# Side-chain substitutions in a minibinder against NinG

The target is protein NinG from Pseudomonadota.

Target sequence: MIKLFNEAQAAFNTYIRERDAADNCISCGRWHNGQWHAGHFRTVGAAAHLRFNEDNVHKQCAPCNNDLSGNIVNYRPRLLRKIGADRLEAIENSNSTHKWTREELIEIKATYKAKLKELKKQERLAGPARFILGQRWGCYEF

Starting minibinder sequence: GLSEEQKERLVRQSVAVRNELQKKEGLVEPSVTVDDDLKNPNVRRKGMDVVKSVQNPENRRALIAELKMARAEHPDSQPIQKLIELLEALE

In silico complex, binder last:
């Protein structure tokens, strides 16, 4: 079980860091040399059911992830701007005693390995407008 | 093709537009500069992907059209206008 959690978490975290690769730290808003983390807004201890929730996890620098008091204080305002009020309130108000099964962890690992591959394909195929102008923009034909 | 100077100018101007819009959305601190953004190798890589893309005339014209639509939403944006001008100079 612990091996399956570590493998699923590694696949999920790798996807998050690639999804957010061009972003600054969700908490401090800055880029740092060094290790990058997949930081949980609601922690695994507080909301185990949100452990693999894509709206709950964002790229975060090591100082903000490890040591800064008020991490959630800085995280929440920028997270609100990133995902909007409806998605933020959904993760804040989500409560569950869900326990992850062996079968779910195997599927999560496979899912996020596949999503990483697709994300890299989409980044190669996405027009430059999405990088420059944001996700609501894309290529169109003339 | 494009000279190394032209490539760097396109990268920096693409990131300048991105930086402006991210600041307006509150995603990036107001003090973060284009130079700060380019410290991230993923930002530099994606800027170079823009350069590669716009060497194709169809891709370049599509991007110009998107930027003109964005200009309508940000009529006072000098970064957007400058990027349009750089791309149109390649036509």
């Amino acid at each position: 079980m612990i091996k399956l959690f570590n493998e699923a978490q590694a696949a999920f975290n790798t996807y998050i860091r690639e999804r957010d690769a061009a972003d600054n730290c969700i908490s401090c808003g800055r880029w740092h040399n060094g290790q990058w983390h997949a930081g949980h807004f609601r922690t695994v201890g507080a909301a185990a059911h949100l452990r693999f929730n894509e709206d709950n996890v964002h790229k975060q620098c090591a100082p903000c992830n490890n040591d800064l008091s008020g991490n959630i204080v800085n995280y929440r305002p920028r997270l609100l701007r990133k995902i909007g009020a409806d998605r933020l309130e959904a993760i804040e108000n989500s409560n569950s005693t869900h326990k992850w099964t062996r079968e779910e962890l195997i599927e999560i690992k496979a899912t996020y390995k596949a999503k990483l591959k697709e994300l890299k394909k989409q980044e190669r195929l996405a027009g430059p407008a999405r990088f420059i102008l944001g996700q609501r923009w894309g290529c169109y034909e003339f | 093709g494009l000279s190394e100077e032209q490539k760097e100018r396109l990268v920096r101007q693409s990131v300048a537009v991105r930086n402006e819009l991210q600041k307006k959305e509150g995603l990036v601190e107001p003090s973060v500069t284009v130079d700060d953004d380019l410290k991230n190798p993923n930002v530099r890589r994606k800027g170079m992907d823009v350069v590669k893309s716009v060497q194709n005339p169809e891709n370049r014209r599509a991007l110009i059209a998107e930027l003109k639509m964005a200009r309508a939403e940000h009529p006072d944006s000098q970064p957007i206008q400058k990027l349009i001008e750089l791309l149109e100079a390649l036509e």

All structures and binding outcomes described here are computed predictions, not measurements.

## Candidate 1: A65Y

Binder Ala65, in helix 4, has no lasting contact with the target. With tyrosine in its place, computed binding is essentially unchanged, and the starting design remains the incumbent, the best design so far. Tyr65 also finds no steady partner, which probably explains the result. Neighboring binder Glu66 loses its packing against target Trp137.

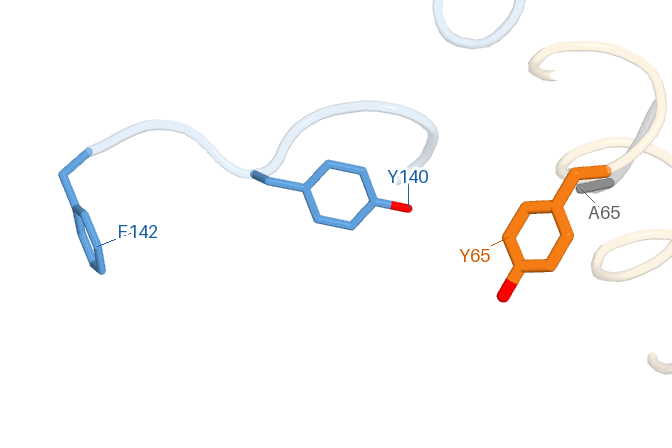
A65Y near target Tyr140 and Phe142, with the old side chain in gray, the new one in orange and target residues in blue. In every panel, a dashed line is a polar contact in that particular model; the text follows the consensus of the predictions, so the two can differ.

## Candidate 2: D36E

Asp36, in binder helix 2, makes no steady contact with NinG. Lengthening it to glutamate is predicted to strengthen binding, and this candidate becomes the incumbent.

Glu36 forms a salt bridge with target Arg30. Nearby, binder Val32 now packs against the same arginine, and binder Glu29 against target Gly29. Since the charge is unchanged, the likely advantage is reach: an extra methylene carries the carboxylate to this target loop.

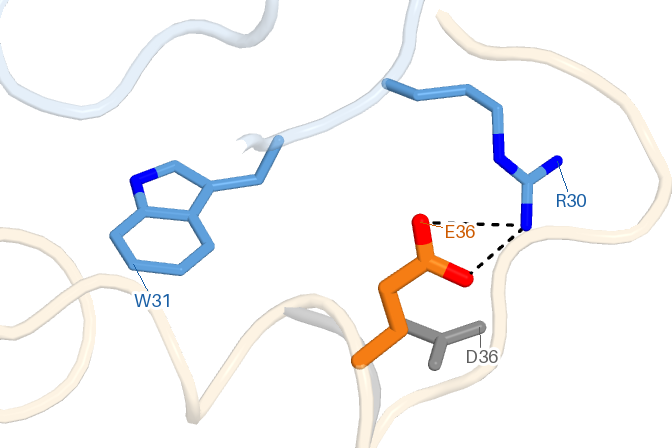
D36E with target Arg30 and Trp31.

## Candidate 3: G47A

Binder Gly47, in helix 3, only grazes target Phe131. The alanine candidate ranks about level with the incumbent and is not kept. Its methyl group rests on Phe131, and binder Glu66 regains target Trp137, but this added packing appears too modest to matter.

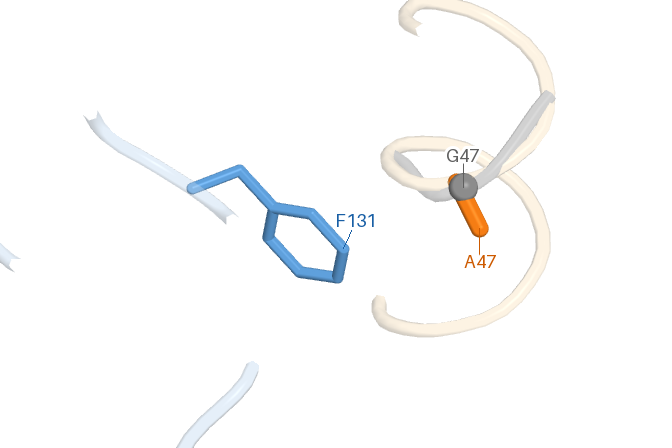
G47A beside target Phe131.

## Candidate 4: E66L

In the incumbent, Glu66 of helix 4 lies against target Ala129 and hydrogen-bonds to target Tyr140. Substituting leucine is computed to be neutral, so glutamate stays. Leu66 packs against target Trp137 and Tyr140, and these hydrophobic contacts may simply offset the interactions given up.

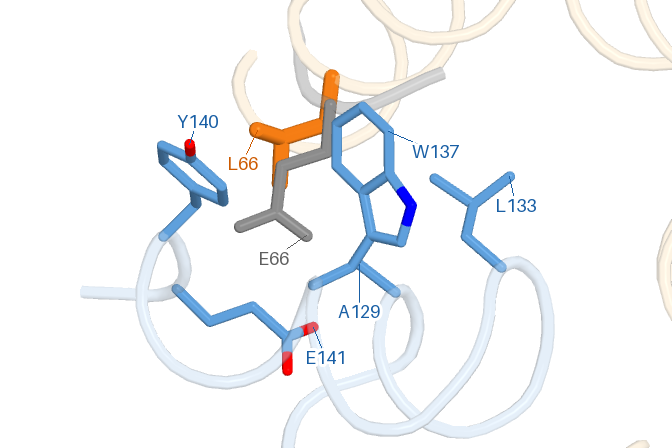
E66L among target Ala129, Leu133, Trp137 and Tyr140.

## Candidate 5: E29D

Glu29, in the binder loop after helix 1, touches target Gly29 and forms a salt bridge with target Arg78. When it is shortened to aspartate, computed binding goes up. The new incumbent carries both D36E and E29D.

Asp29 pairs with target Arg30 in place of Arg78, packs against target Gly29 and Arg30, and makes a backbone-to-backbone hydrogen bond with Gly29. Binder Val28 now meets target Asn24, binder Glu36 hydrogen-bonds to the backbone of target Trp31, and binder Glu66 returns to target Trp137. A salt bridge between binder Arg18 and target Asp23 is lost. The shorter side chain plausibly lets the binder and target loops settle closer together.

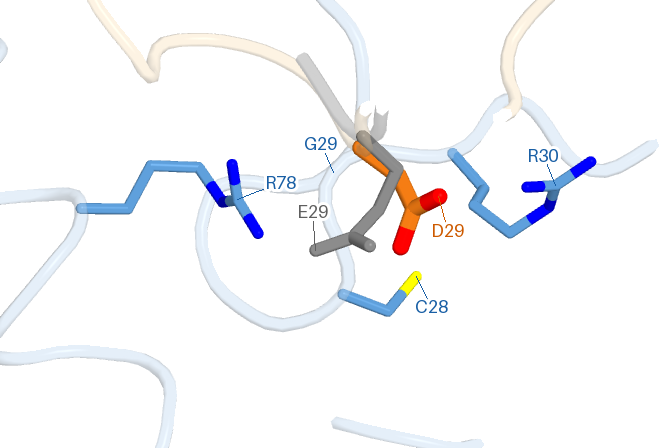
E29D with target Cys28, Gly29, Arg30 and Arg78.

## Candidate 6: E66L in the E29D background

Binder Glu66 now rests against target Ala129 and Trp137, giving leucine a somewhat different setting. The substitution leaves predicted binding about where it was and is set aside. Leu66 contacts target Trp137 and Tyr140. Gains elsewhere, such as binder Met69 reaching Tyr140, seem to balance losses that include the hydrogen bond from binder Glu36 to target Trp31.

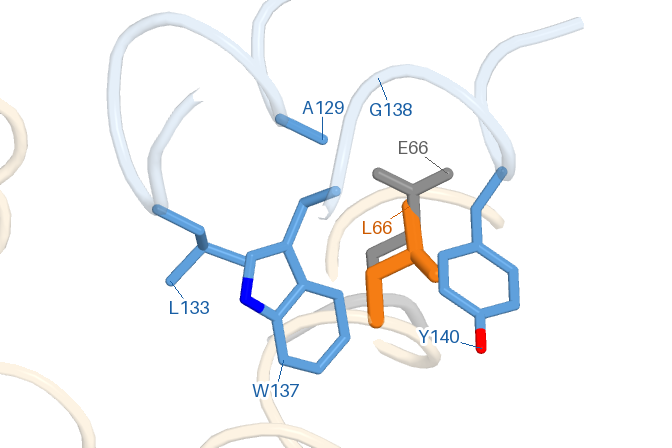
E66L with target Ala129, Leu133, Trp137, Gly138 and Tyr140.

## Candidate 7: M69K

Met69, in binder helix 4, leans on target Trp137. Lysine here ranks about the same, and the incumbent stands. Lys69 keeps the contact, probably because its aliphatic stem can lie along an indole ring much as methionine does. A new salt bridge from binder Glu25 to target Arg136 and a hydrogen bond from binder Glu66 to Trp137 bring no evident benefit.

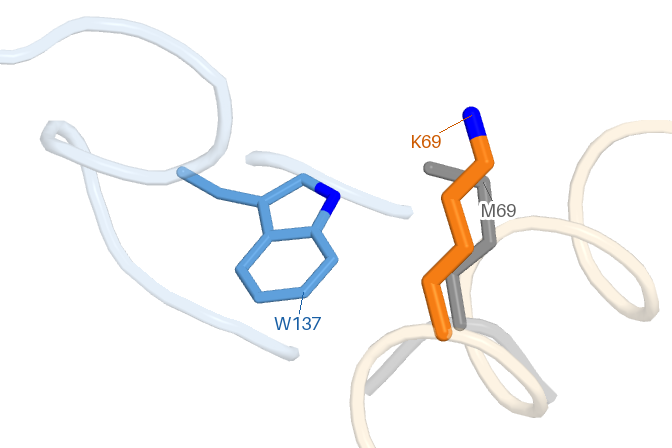
M69K beside target Trp137.

## Candidate 8: S53L

Binder Ser53, in helix 3, sits against target Pro128. The leucine candidate is predicted to bind far more weakly and is discarded.

Leu53 retains Pro128 and reaches target Phe142. Binder Leu63, however, loses Pro128, and binder Asp29 and Val32 lose packing against target Gly29 and Arg30, respectively. Gains such as the salt bridge from binder Arg18 to target Asp23 do not compensate. The larger side chain may shift how the whole binder sits, although the contacts alone do not explain so large a drop.

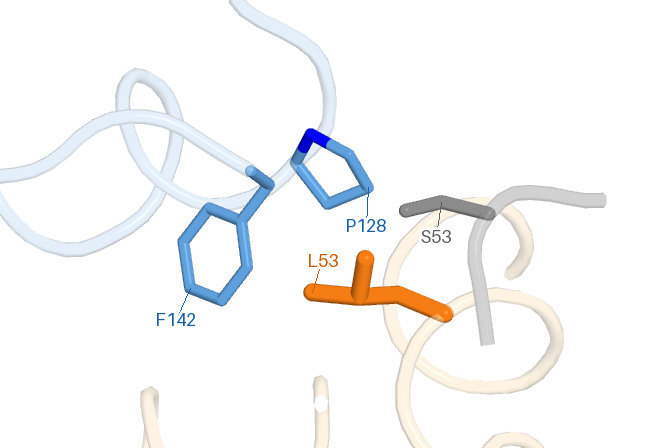
S53L with target Pro128 and Phe142.

## Candidate 9: L21F

Leu21, in binder helix 1, makes a hydrophobic contact with target Leu133. Phenylalanine makes no clear difference to computed binding and is not adopted. Phe21 touches the same partner, while binder Val32 slips off target Arg30. The site appears to accept either nonpolar shape without rewarding the larger one.

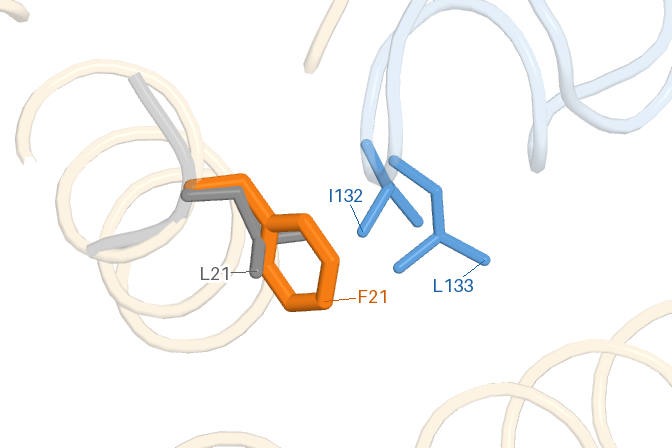
L21F near target Ile132 and Leu133.

## Candidate 10: R18F

Binder Arg18, in helix 1, hydrogen-bonds to the backbone of target Ala22 and lies across target Phe131 and Ile132. Replacing it with phenylalanine is computed to be unfavorable, so arginine is retained.

Phe18 packs against Ala22 and Phe131, but both the hydrogen bond and the Ile132 contact disappear. Arginine probably suits this position because it offers a long stem to the hydrophobic target helix and a polar tip to the adjacent loop.

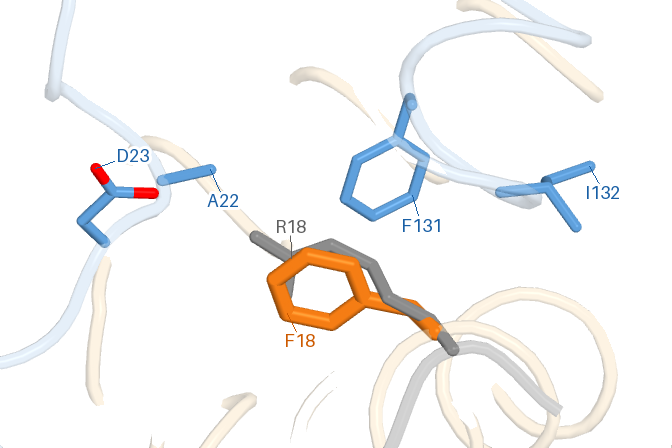
R18F among target Ala22, Asp23, Phe131 and Ile132.

## Candidate 11: N42M

Asn42, early in binder helix 3, touches target Ala21. With methionine there, computed binding holds steady and the incumbent is unchanged. Met42 covers both Ala21 and Ala22 of the target, but binder Lys46 loses its salt bridge to target Glu123, and the effects may cancel.

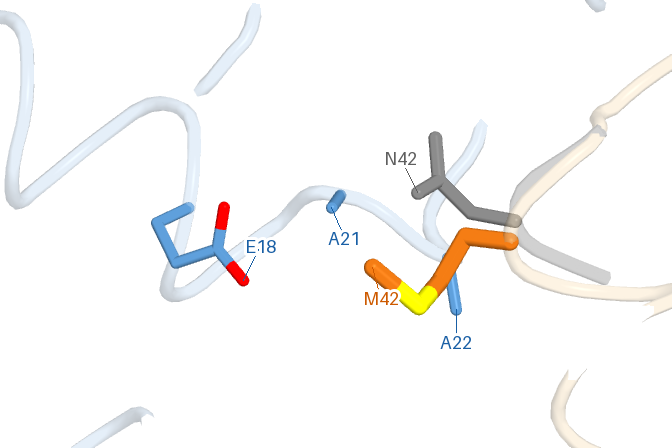
N42M with target Glu18, Ala21 and Ala22.

## Candidate 12: V43G

Binder Val43, in helix 3, nestles against target Ala22 and Phe131. Reducing it to glycine is predicted to weaken binding, and the candidate is dropped.

Gly43 hardly reaches either residue. Polar contacts appear elsewhere, including a hydrogen bond from binder Asp37 to target Asn24, while binder Val28, Asp29 and Glu36 each give up an interaction. The likely cost is the space left unfilled, perhaps compounded by glycine's tendency to destabilize helices.

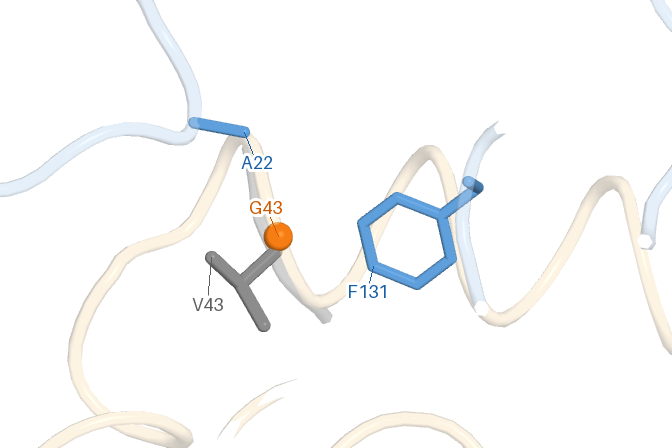
V43G with target Ala22 and Phe131.

## Candidate 13: L27E

Leu27, in the binder loop after helix 1, packs against Arg81 and Lys82 on a target helix. The glutamate candidate ranks far lower, and leucine stays.

Despite the positive charges nearby, Glu27 only brushes target Arg78 and Arg81, and binder Asp29 loses its packing against target Gly29. Arginine and lysine have long hydrocarbon stems, and leucine's fit against them seems to matter more here than an opposite charge.

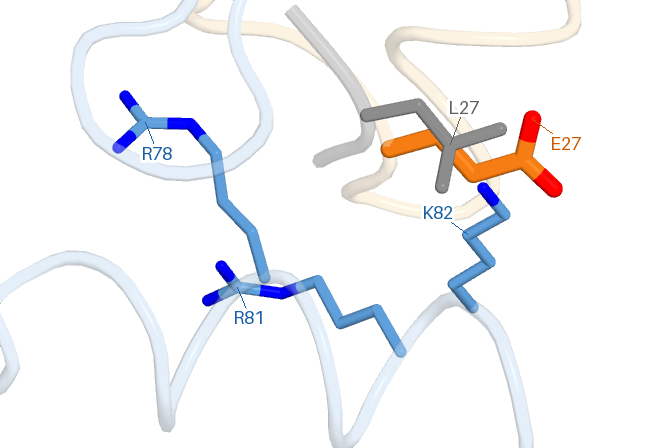
E-for-L substitution L27E with target Arg78, Arg81 and Lys82.

## Candidate 14: E66A

This substitution trims binder Glu66, which contacts target Ala129 and Trp137, to alanine. It is computed to be roughly neutral and is not carried forward. Ala66 only skims target Ala129, Leu133 and Trp137, and binder Glu36 loses its hydrogen bond to target Trp31. With glutamate, leucine and alanine all ranking alike, position 66 probably contributes little.

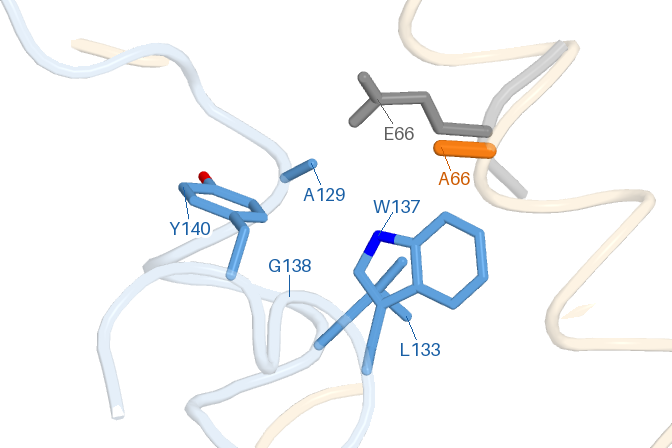
E66A near target Ala129, Leu133, Trp137 and Tyr140.

## Candidate 15: R61S

Binder Arg61, in helix 4, has no regular partner on the target. Changing it to serine leaves the ranking much the same, and the incumbent remains. Ser61 likewise stays clear of NinG, as expected of a position outside the interface.

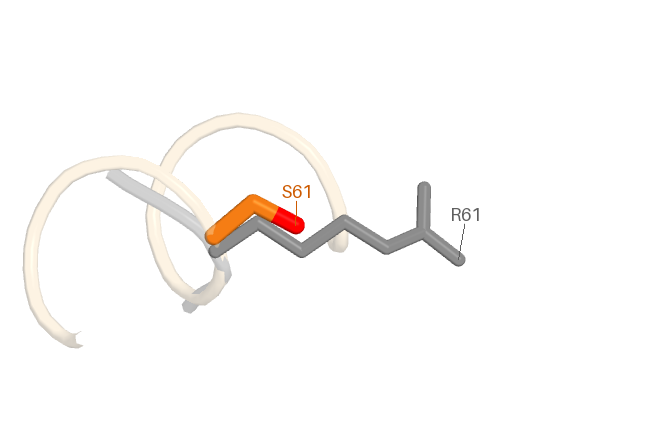
R61S, with no target residue near enough to be drawn.

## Candidate 16: L27Y

Tyrosine replaces binder Leu27, the loop residue lying against target Arg81 and Lys82. Computed binding goes down sharply, and the substitution is rejected.

Tyr27 still touches both partners, but its neighbors loosen. Binder Val28 and Asp29 lose packing against target Asn24 and Gly29, respectively, and binder Glu36 loses its hydrogen bond to target Trp31. Together with L27E, this suggests that leucine's size and nonpolar shape help seat the loop in a way that neither a carboxylate nor a bulky ring reproduces.

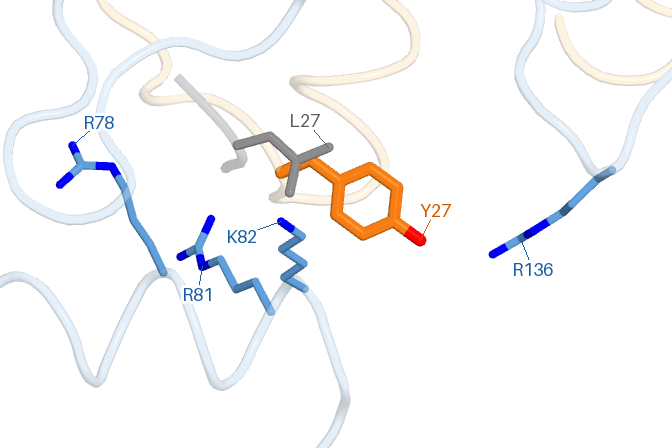
L27Y with target Arg78, Arg81, Lys82 and Arg136.

## The design with D36E and E29D

The best design overall is candidate 5, which combines D36E and E29D. It ranks far higher than the starting design, and its interface is predicted with confidence.

Final sequence: GLSEEQKERLVRQSVAVRNELQKKEGLVDPSVTVDEDLKNPNVRRKGMDVVKSVQNPENRRALIAELKMARAEHPDSQPIQKLIELLEALE

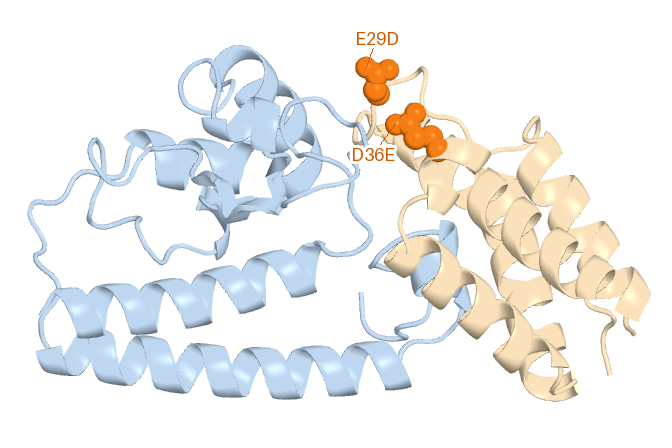
The final complex, with NinG in pale blue, the binder in pale orange and the E29D and D36E side chains as orange spheres.

## What the predictions favor against NinG

At the target loop spanning Gly29 to Trp31, the predictions favor acidic side chains of matched length: aspartate at binder position 29 and glutamate at 36, both paired with target Arg30. Each improvement preserves charge, one by shortening a side chain and the other by lengthening it.

The predictions also favor keeping binder Leu27 against target Arg81 and Lys82, binder Val43 against target Ala22 and Phe131, and binder Arg18 for its combination of packing and hydrogen bonding. The hydrophobic target helix from Pro128 to Leu133 is covered largely by nonpolar binder residues, including Val17, Leu21, Val50, Leu63 and Leu67. Of those five, only Leu21 is varied here, and it tolerates phenylalanine. Beside target Pro128, the small binder Ser53 is much preferred to leucine.

The substitutions most to avoid are glutamate or tyrosine at binder position 27 and leucine at 53, followed by phenylalanine at 18 and glycine at 43. Those tried at 42, 47, 61, 65, 66 and 69 change little, even where they add contacts. Predicted binding to this target appears to depend more on close fit than on added hydrophobic bulk.